UPF0311 protein KA514_01465, from Cytophagaceae (the sequence may be one domain of it), was the target, and the binder was a nanobody.

Target sequence: MELKLFIEAEIILGEVHDLGNRRIVRVMGGKFWSAELNGTILEGGGDWQNILSDGVVEIDTRYTLKTDDGALIYLTNQGLRDGGYMRTFSRFESNDARYAWVNKRLFVSDGAKVDGVVKHKFYEVK

Starting nanobody: QVQLVESGGGLVQPRGSLRLSCAASGFTLSDGYLSWYRQAPGKEREMVSTIFFKSGYTNYSDSVKGRFTISRDNAKNTVYLHMNSLKPEDTAVYYCNAVGDGIDPWGQGTQVTVSS

Structures and effects alike were computed, not measured: each reported effect rests on how a structure prediction model rated the interface. Residues are numbered sequentially along each chain, not by an antibody scheme.

## Mutant 1: D to N at position 31

The first mutation, D to N at position 31 in CDR1, removed a negative charge. The original aspartate had no steady contact with the target. Predicted binding was about unchanged, so the starting design remained the current lead. The new asparagine made no steady contact either. A few contacts shifted elsewhere in the binder, without a clear net benefit. The charge probably mattered little because nothing on the target was engaging it.

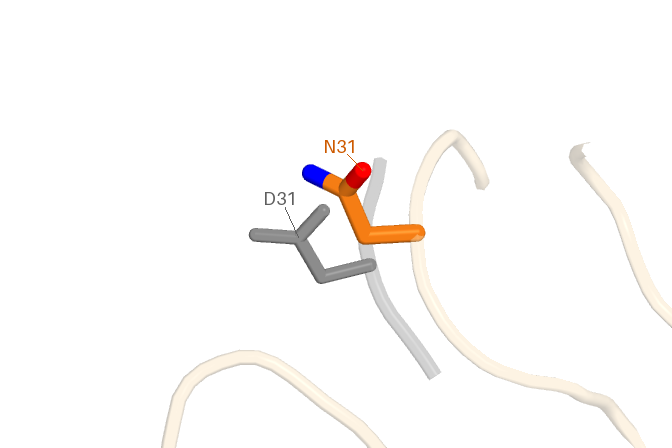
D to N at position 31, with the old side chain in gray and the new one in orange; no target residue, which would be blue, is close enough to be drawn. Only one of the repeated predictions is pictured each time, with dashes for its possible hydrogen bonds; the text goes by what most predictions agree on, which may be fewer bonds.

## Mutant 2: N to G at position 97

Position 97 lies at the start of CDR3, where the binder's asparagine made only a slight contact with the target's K31. The mutation was N to G. This mutant was expected to be a weaker binder, and the current lead stayed as it was. The model did not place the glycine with confidence. So slight a contact hardly explains the loss; glycine's extra backbone flexibility may have contributed.

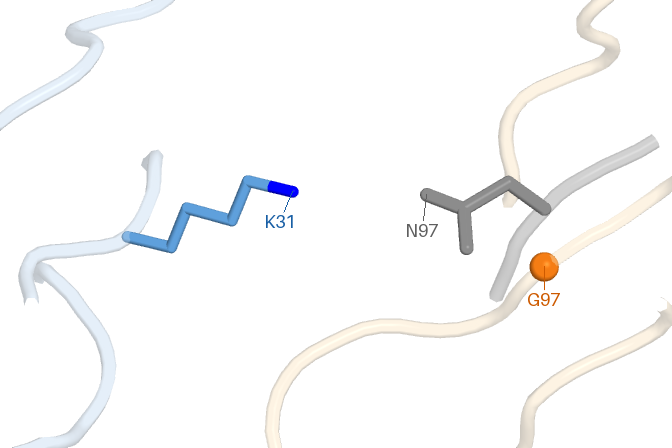
N to G at position 97, near K31 of the target.

## Mutant 3: Y to T at position 57

In CDR2, the lead's Y57 lay against G14 and M28 of the target, and its side chain hydrogen-bonded to the backbone of E15. The mutation was Y to T, which kept a hydroxyl but gave up the aromatic ring. The modelled interaction got weaker, and the lead was kept. Threonine had no confidently predicted position. It is probably too small to replace the ring's nonpolar contact.

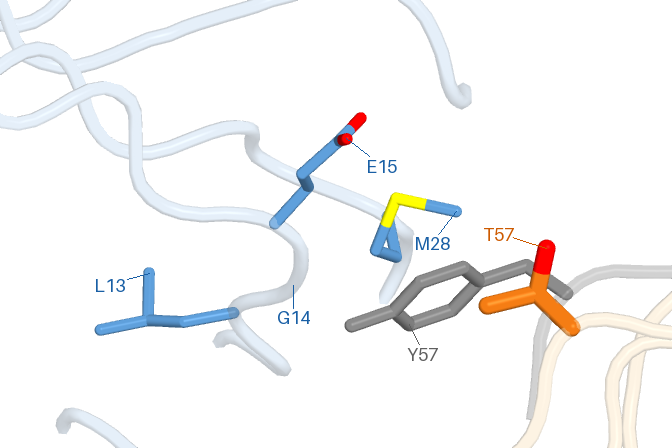
Y to T at position 57, with L13, G14, E15 and M28 of the target.

## Mutant 4: G to I at position 100

G100, in CDR3, came only marginally near the target's T40. The mutation was G to I, adding a branched nonpolar side chain. Predicted binding was about the same, and the lead did not change. The isoleucine found no steady partner on the target, which fits the flat result. Elsewhere, the binder's F52 picked up a contact with G29.

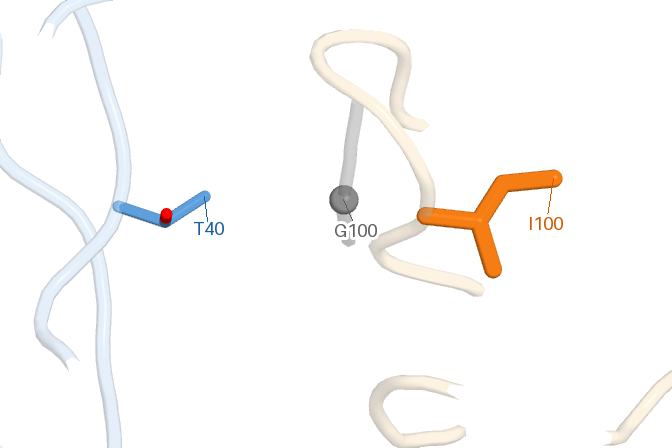
G to I at position 100, near T40 of the target.

## Mutant 5: Y to R at position 33

Y33 in CDR1 rested on I12, G29 and G30 of the target. The mutation was Y to R, exchanging an aromatic ring for a long, positively charged chain. The result was a predicted loss, and the current lead was retained. The arginine's placement was uncertain in the model. A charged group is probably a poor substitute for a ring against isoleucine and glycine.

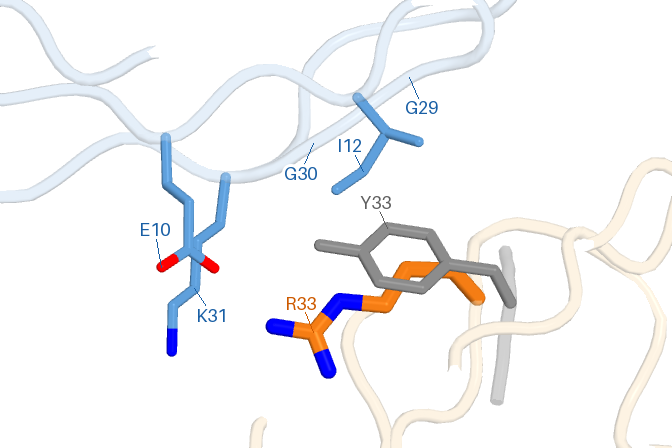
Y to R at position 33, with E10, I12, G29, G30 and K31 of the target.

## Mutant 6: T to L at position 50

T50, at the start of CDR2, had no steady contact with the target in the lead. The mutation was T to L, a larger and fully nonpolar side chain. This mutant was expected to be a stronger binder and became the current lead. L50 now packed against the target's I12, a likely source of the gain, since both side chains are nonpolar.

Other CDR2 contacts moved too. F52 gained G29, the Y57 side chain now hydrogen-bonded to the backbone of L13 instead of E15, and the N59 side chain bonded to the backbone of D115. The hydrogen bond from S55 to E43 was lost.

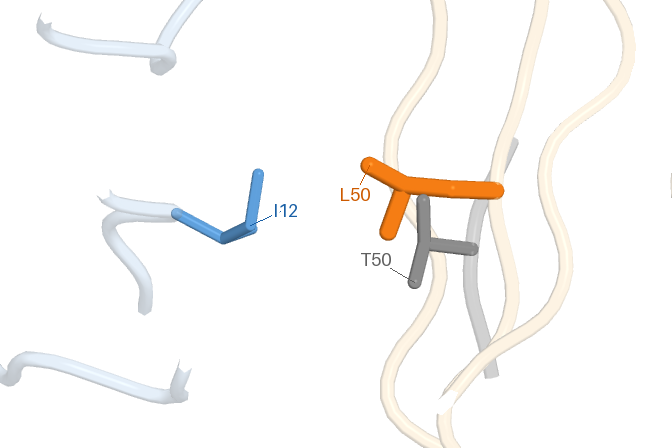
T to L at position 50, beside I12 of the target.

## Mutant 7: Y to F at position 57

With leucine at 50 carried forward, Y57 packed on the target's G14 and M28 and hydrogen-bonded to the backbone of L13. The mutation was Y to F, which removed only the hydroxyl. Predicted binding improved, and phenylalanine entered the lead. F57 kept the contacts with G14 and M28 but lost the hydrogen bond. The ring therefore seems to matter more here than the hydroxyl, which may have been costly to bury.

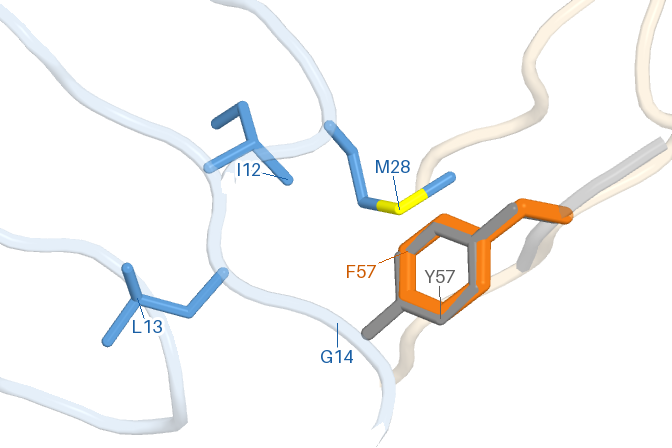
Y to F at position 57, with I12, L13, G14 and M28 of the target.

## Mutant 8: F to Y at position 52

F52, in the middle of CDR2, packed on I12, M28 and G29 of the target. The mutation was F to Y, the reverse of the previous change: a hydroxyl was added to a ring. A large predicted loss followed, and F52 stayed in the lead. The model could not settle on a position for the tyrosine. The added polar group probably fits badly among these largely nonpolar neighbors.

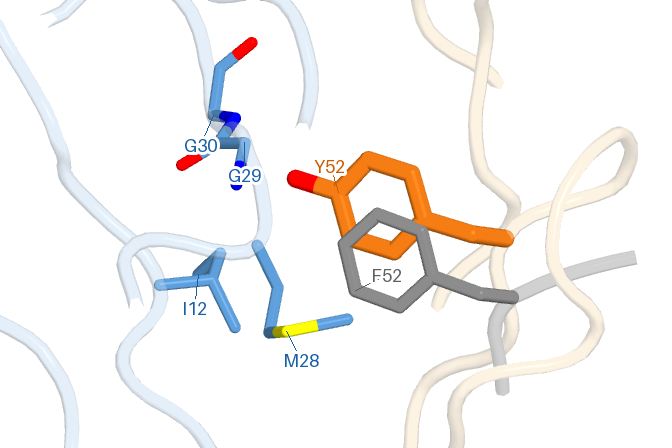
F to Y at position 52, with I12, M28, G29 and G30 of the target.

## Mutant 9: F to L at position 57

Position 57 came up again, now with the lead's phenylalanine lying against the target's G14 and M28. The mutation was F to L, still nonpolar but without a ring. This mutant was expected to be a far weaker binder, so F57 was kept. Leucine's position was not predicted with confidence. Nonpolar character alone does not appear to be enough here; the aromatic ring probably matters.

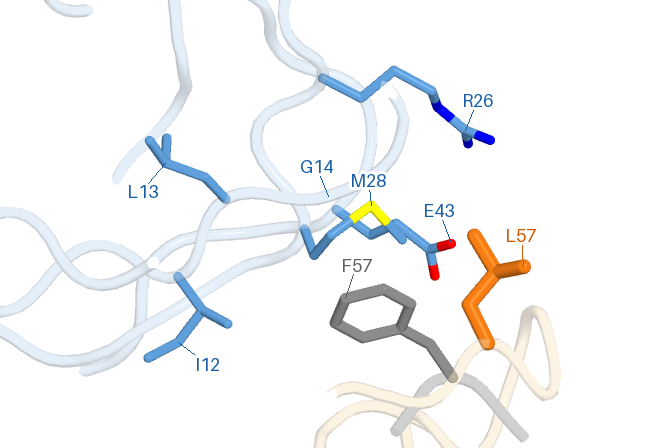
F to L at position 57, with I12, L13, G14, R26, M28 and E43 of the target.

## Mutant 10: F to N at position 52

The lead's F52 still packed on I12, M28 and G29 of the target. The mutation was F to N, a small polar side chain in place of a large nonpolar one. The modelled interaction became much weaker, and the lead stood. Asparagine had no reliable placement. It likely offers too little nonpolar surface for this patch.

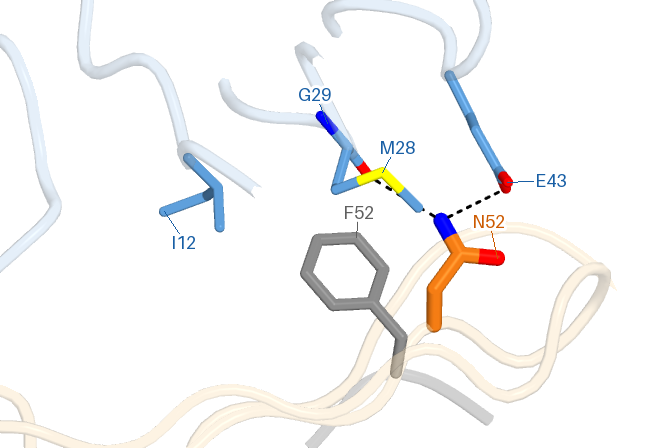
F to N at position 52, with I12, M28, G29 and E43 of the target.

## Mutant 11: V to Q at position 99

V99 in CDR3 packed against the target's K31, which also formed a salt bridge with the binder's D104. The mutation was V to Q, longer and polar. Predicted binding was sharply reduced, and valine remained in the lead. Q99 still packed on K31, but the salt bridge from D104 disappeared. Losing that charge pairing probably accounts for part of the drop.

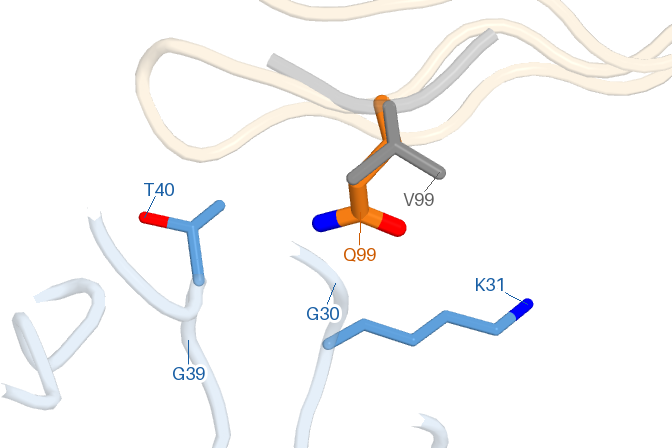
V to Q at position 99, with G30, K31, G39 and T40 of the target.

## Mutant 12: N to L at position 59

Near the end of CDR2, the side chain of N59 hydrogen-bonded to the backbone of the target's D115. The mutation was N to L, polar to nonpolar. The outcome was a predicted gain, and the leucine was carried forward in the new lead. L59 gave up the hydrogen bond and packed on the neighboring G116. Nonpolar contact may be worth more than the hydrogen bond at this spot.

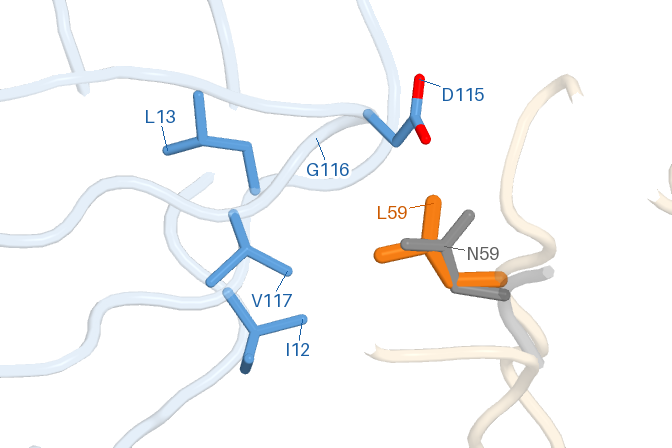
N to L at position 59, with I12, L13, D115, G116 and V117 of the target.

## Mutant 13: G to R at position 100

G100 still made only a marginal contact with the target's T40. The mutation was G to R, bringing length and positive charge. The predicted strength was about level with the lead, which was left as it was. R100 touched T40 no more firmly than glycine had, which may be why little changed. The neighboring D101 gained a contact with K66 of the target.

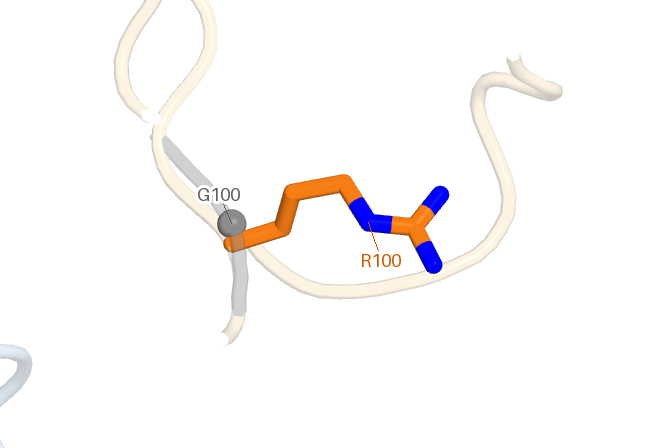
G to R at position 100; no target residue is close enough to be drawn.

## Mutant 14: G to W at position 100

The same CDR3 glycine, with its slight contact to the target's T40, was changed from G to W, the bulkiest side chain available. This mutant was expected to be a weaker binder, and G100 was kept. The tryptophan settled against nothing on the target. Its bulk may be hard to accommodate, although isoleucine and arginine had been tolerated here.

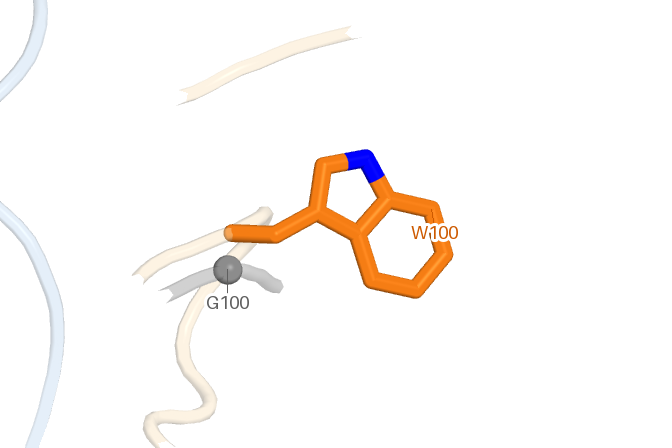
G to W at position 100; no target residue is close enough to be drawn.

## Mutant 15: G to S at position 102

G102, also in CDR3, came only slightly into contact with the target's D68. The mutation was G to S, adding a small polar side chain. Predicted binding was essentially unchanged, and the lead kept its glycine. S102 had the same faint contact with D68, so the small hydroxyl group apparently found little to engage.

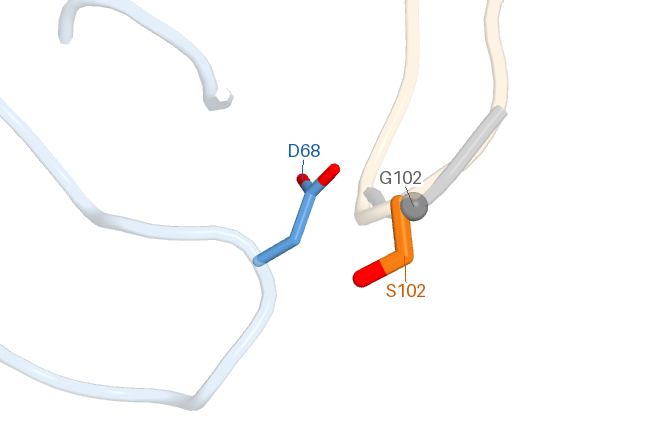
G to S at position 102, near D68 of the target.

## Mutant 16: F to I at position 57

F57 in the lead packed on G14 and M28 of the target. The mutation was F to I, a branched nonpolar side chain without a ring. A large predicted loss resulted, and phenylalanine was retained. The isoleucine was not confidently placed. Like the leucine tried earlier, it probably could not stand in for the flat aromatic ring.

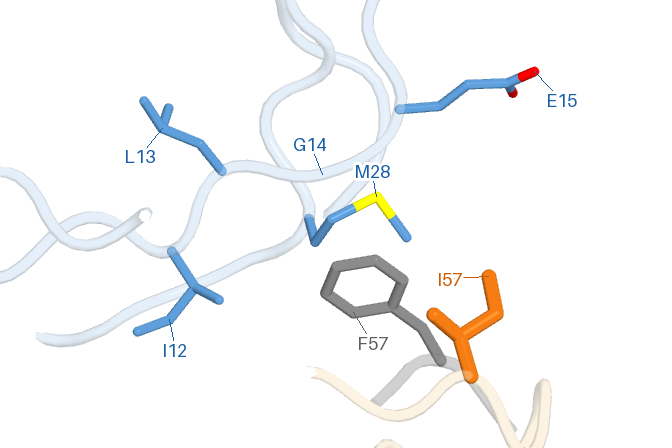
F to I at position 57, with I12, L13, G14, E15 and M28 of the target.

## Mutant 17: Y to Q at position 33

In the lead, Y33 of CDR1 packed on I12 and G30 of the target. The mutation was Y to Q, polar and uncharged. The modelled interaction weakened greatly, and Y33 stayed. Q33 kept only a faint contact with G30 and none with I12. Since arginine had also been predicted to weaken binding, the problem is probably the loss of the ring rather than charge alone.

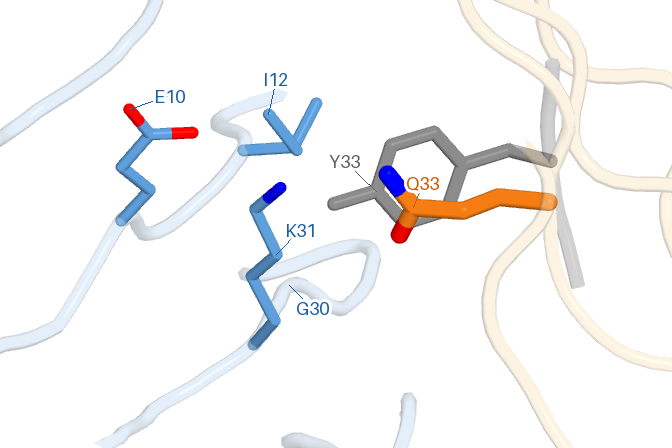
Y to Q at position 33, with E10, I12, G30 and K31 of the target.

## The final lead

The best design carried three mutations: T to L at 50, Y to F at 57 and N to L at 59. It was expected to be a far stronger binder than the starting nanobody, and its interface was modelled with confidence.

Final sequence: QVQLVESGGGLVQPRGSLRLSCAASGFTLSDGYLSWYRQAPGKEREMVSLIFFKSGFTLYSDSVKGRFTISRDNAKNTVYLHMNSLKPEDTAVYYCNAVGDGIDPWGQGTQVTVSS

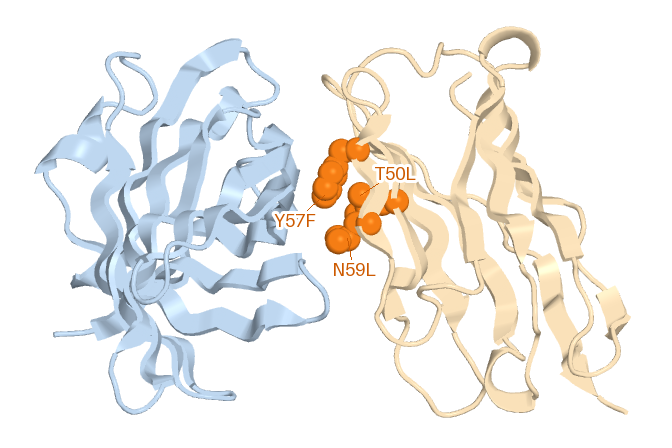
The whole final complex, with the target in pale blue, the binder in pale orange and the side chains that differ from the start as orange spheres.

## What this target wants from a binder

The predictions favor a nonpolar CDR2 surface against the target's I12, G14, M28, G29 and G116. Position 52 should stay phenylalanine, as both polar replacements were predicted to be very costly. Position 57 needs an aromatic ring, best without a hydroxyl; threonine, leucine and isoleucine all fell short. Leucine suits positions 50 and 59, though contacts also shifted elsewhere when it was introduced at 50.

In CDR1, tyrosine at 33 is worth keeping against I12 and G30, while long polar side chains there are best avoided. In CDR3, V99 and D104 both engage K31. A nonpolar residue at 99 and a negative charge at 104 look sensible, although 104 itself was never varied.

Positions 31 and 102 tolerated the single change tried at each. Position 100 accepted isoleucine and arginine but not tryptophan, and glycine at 97 is best avoided, for reasons the contacts leave unclear. One untested concern remains: the binder's D62 sits close to the target's D115, and the two carry like charges, even though the backbone of D62 hydrogen-bonds to D115.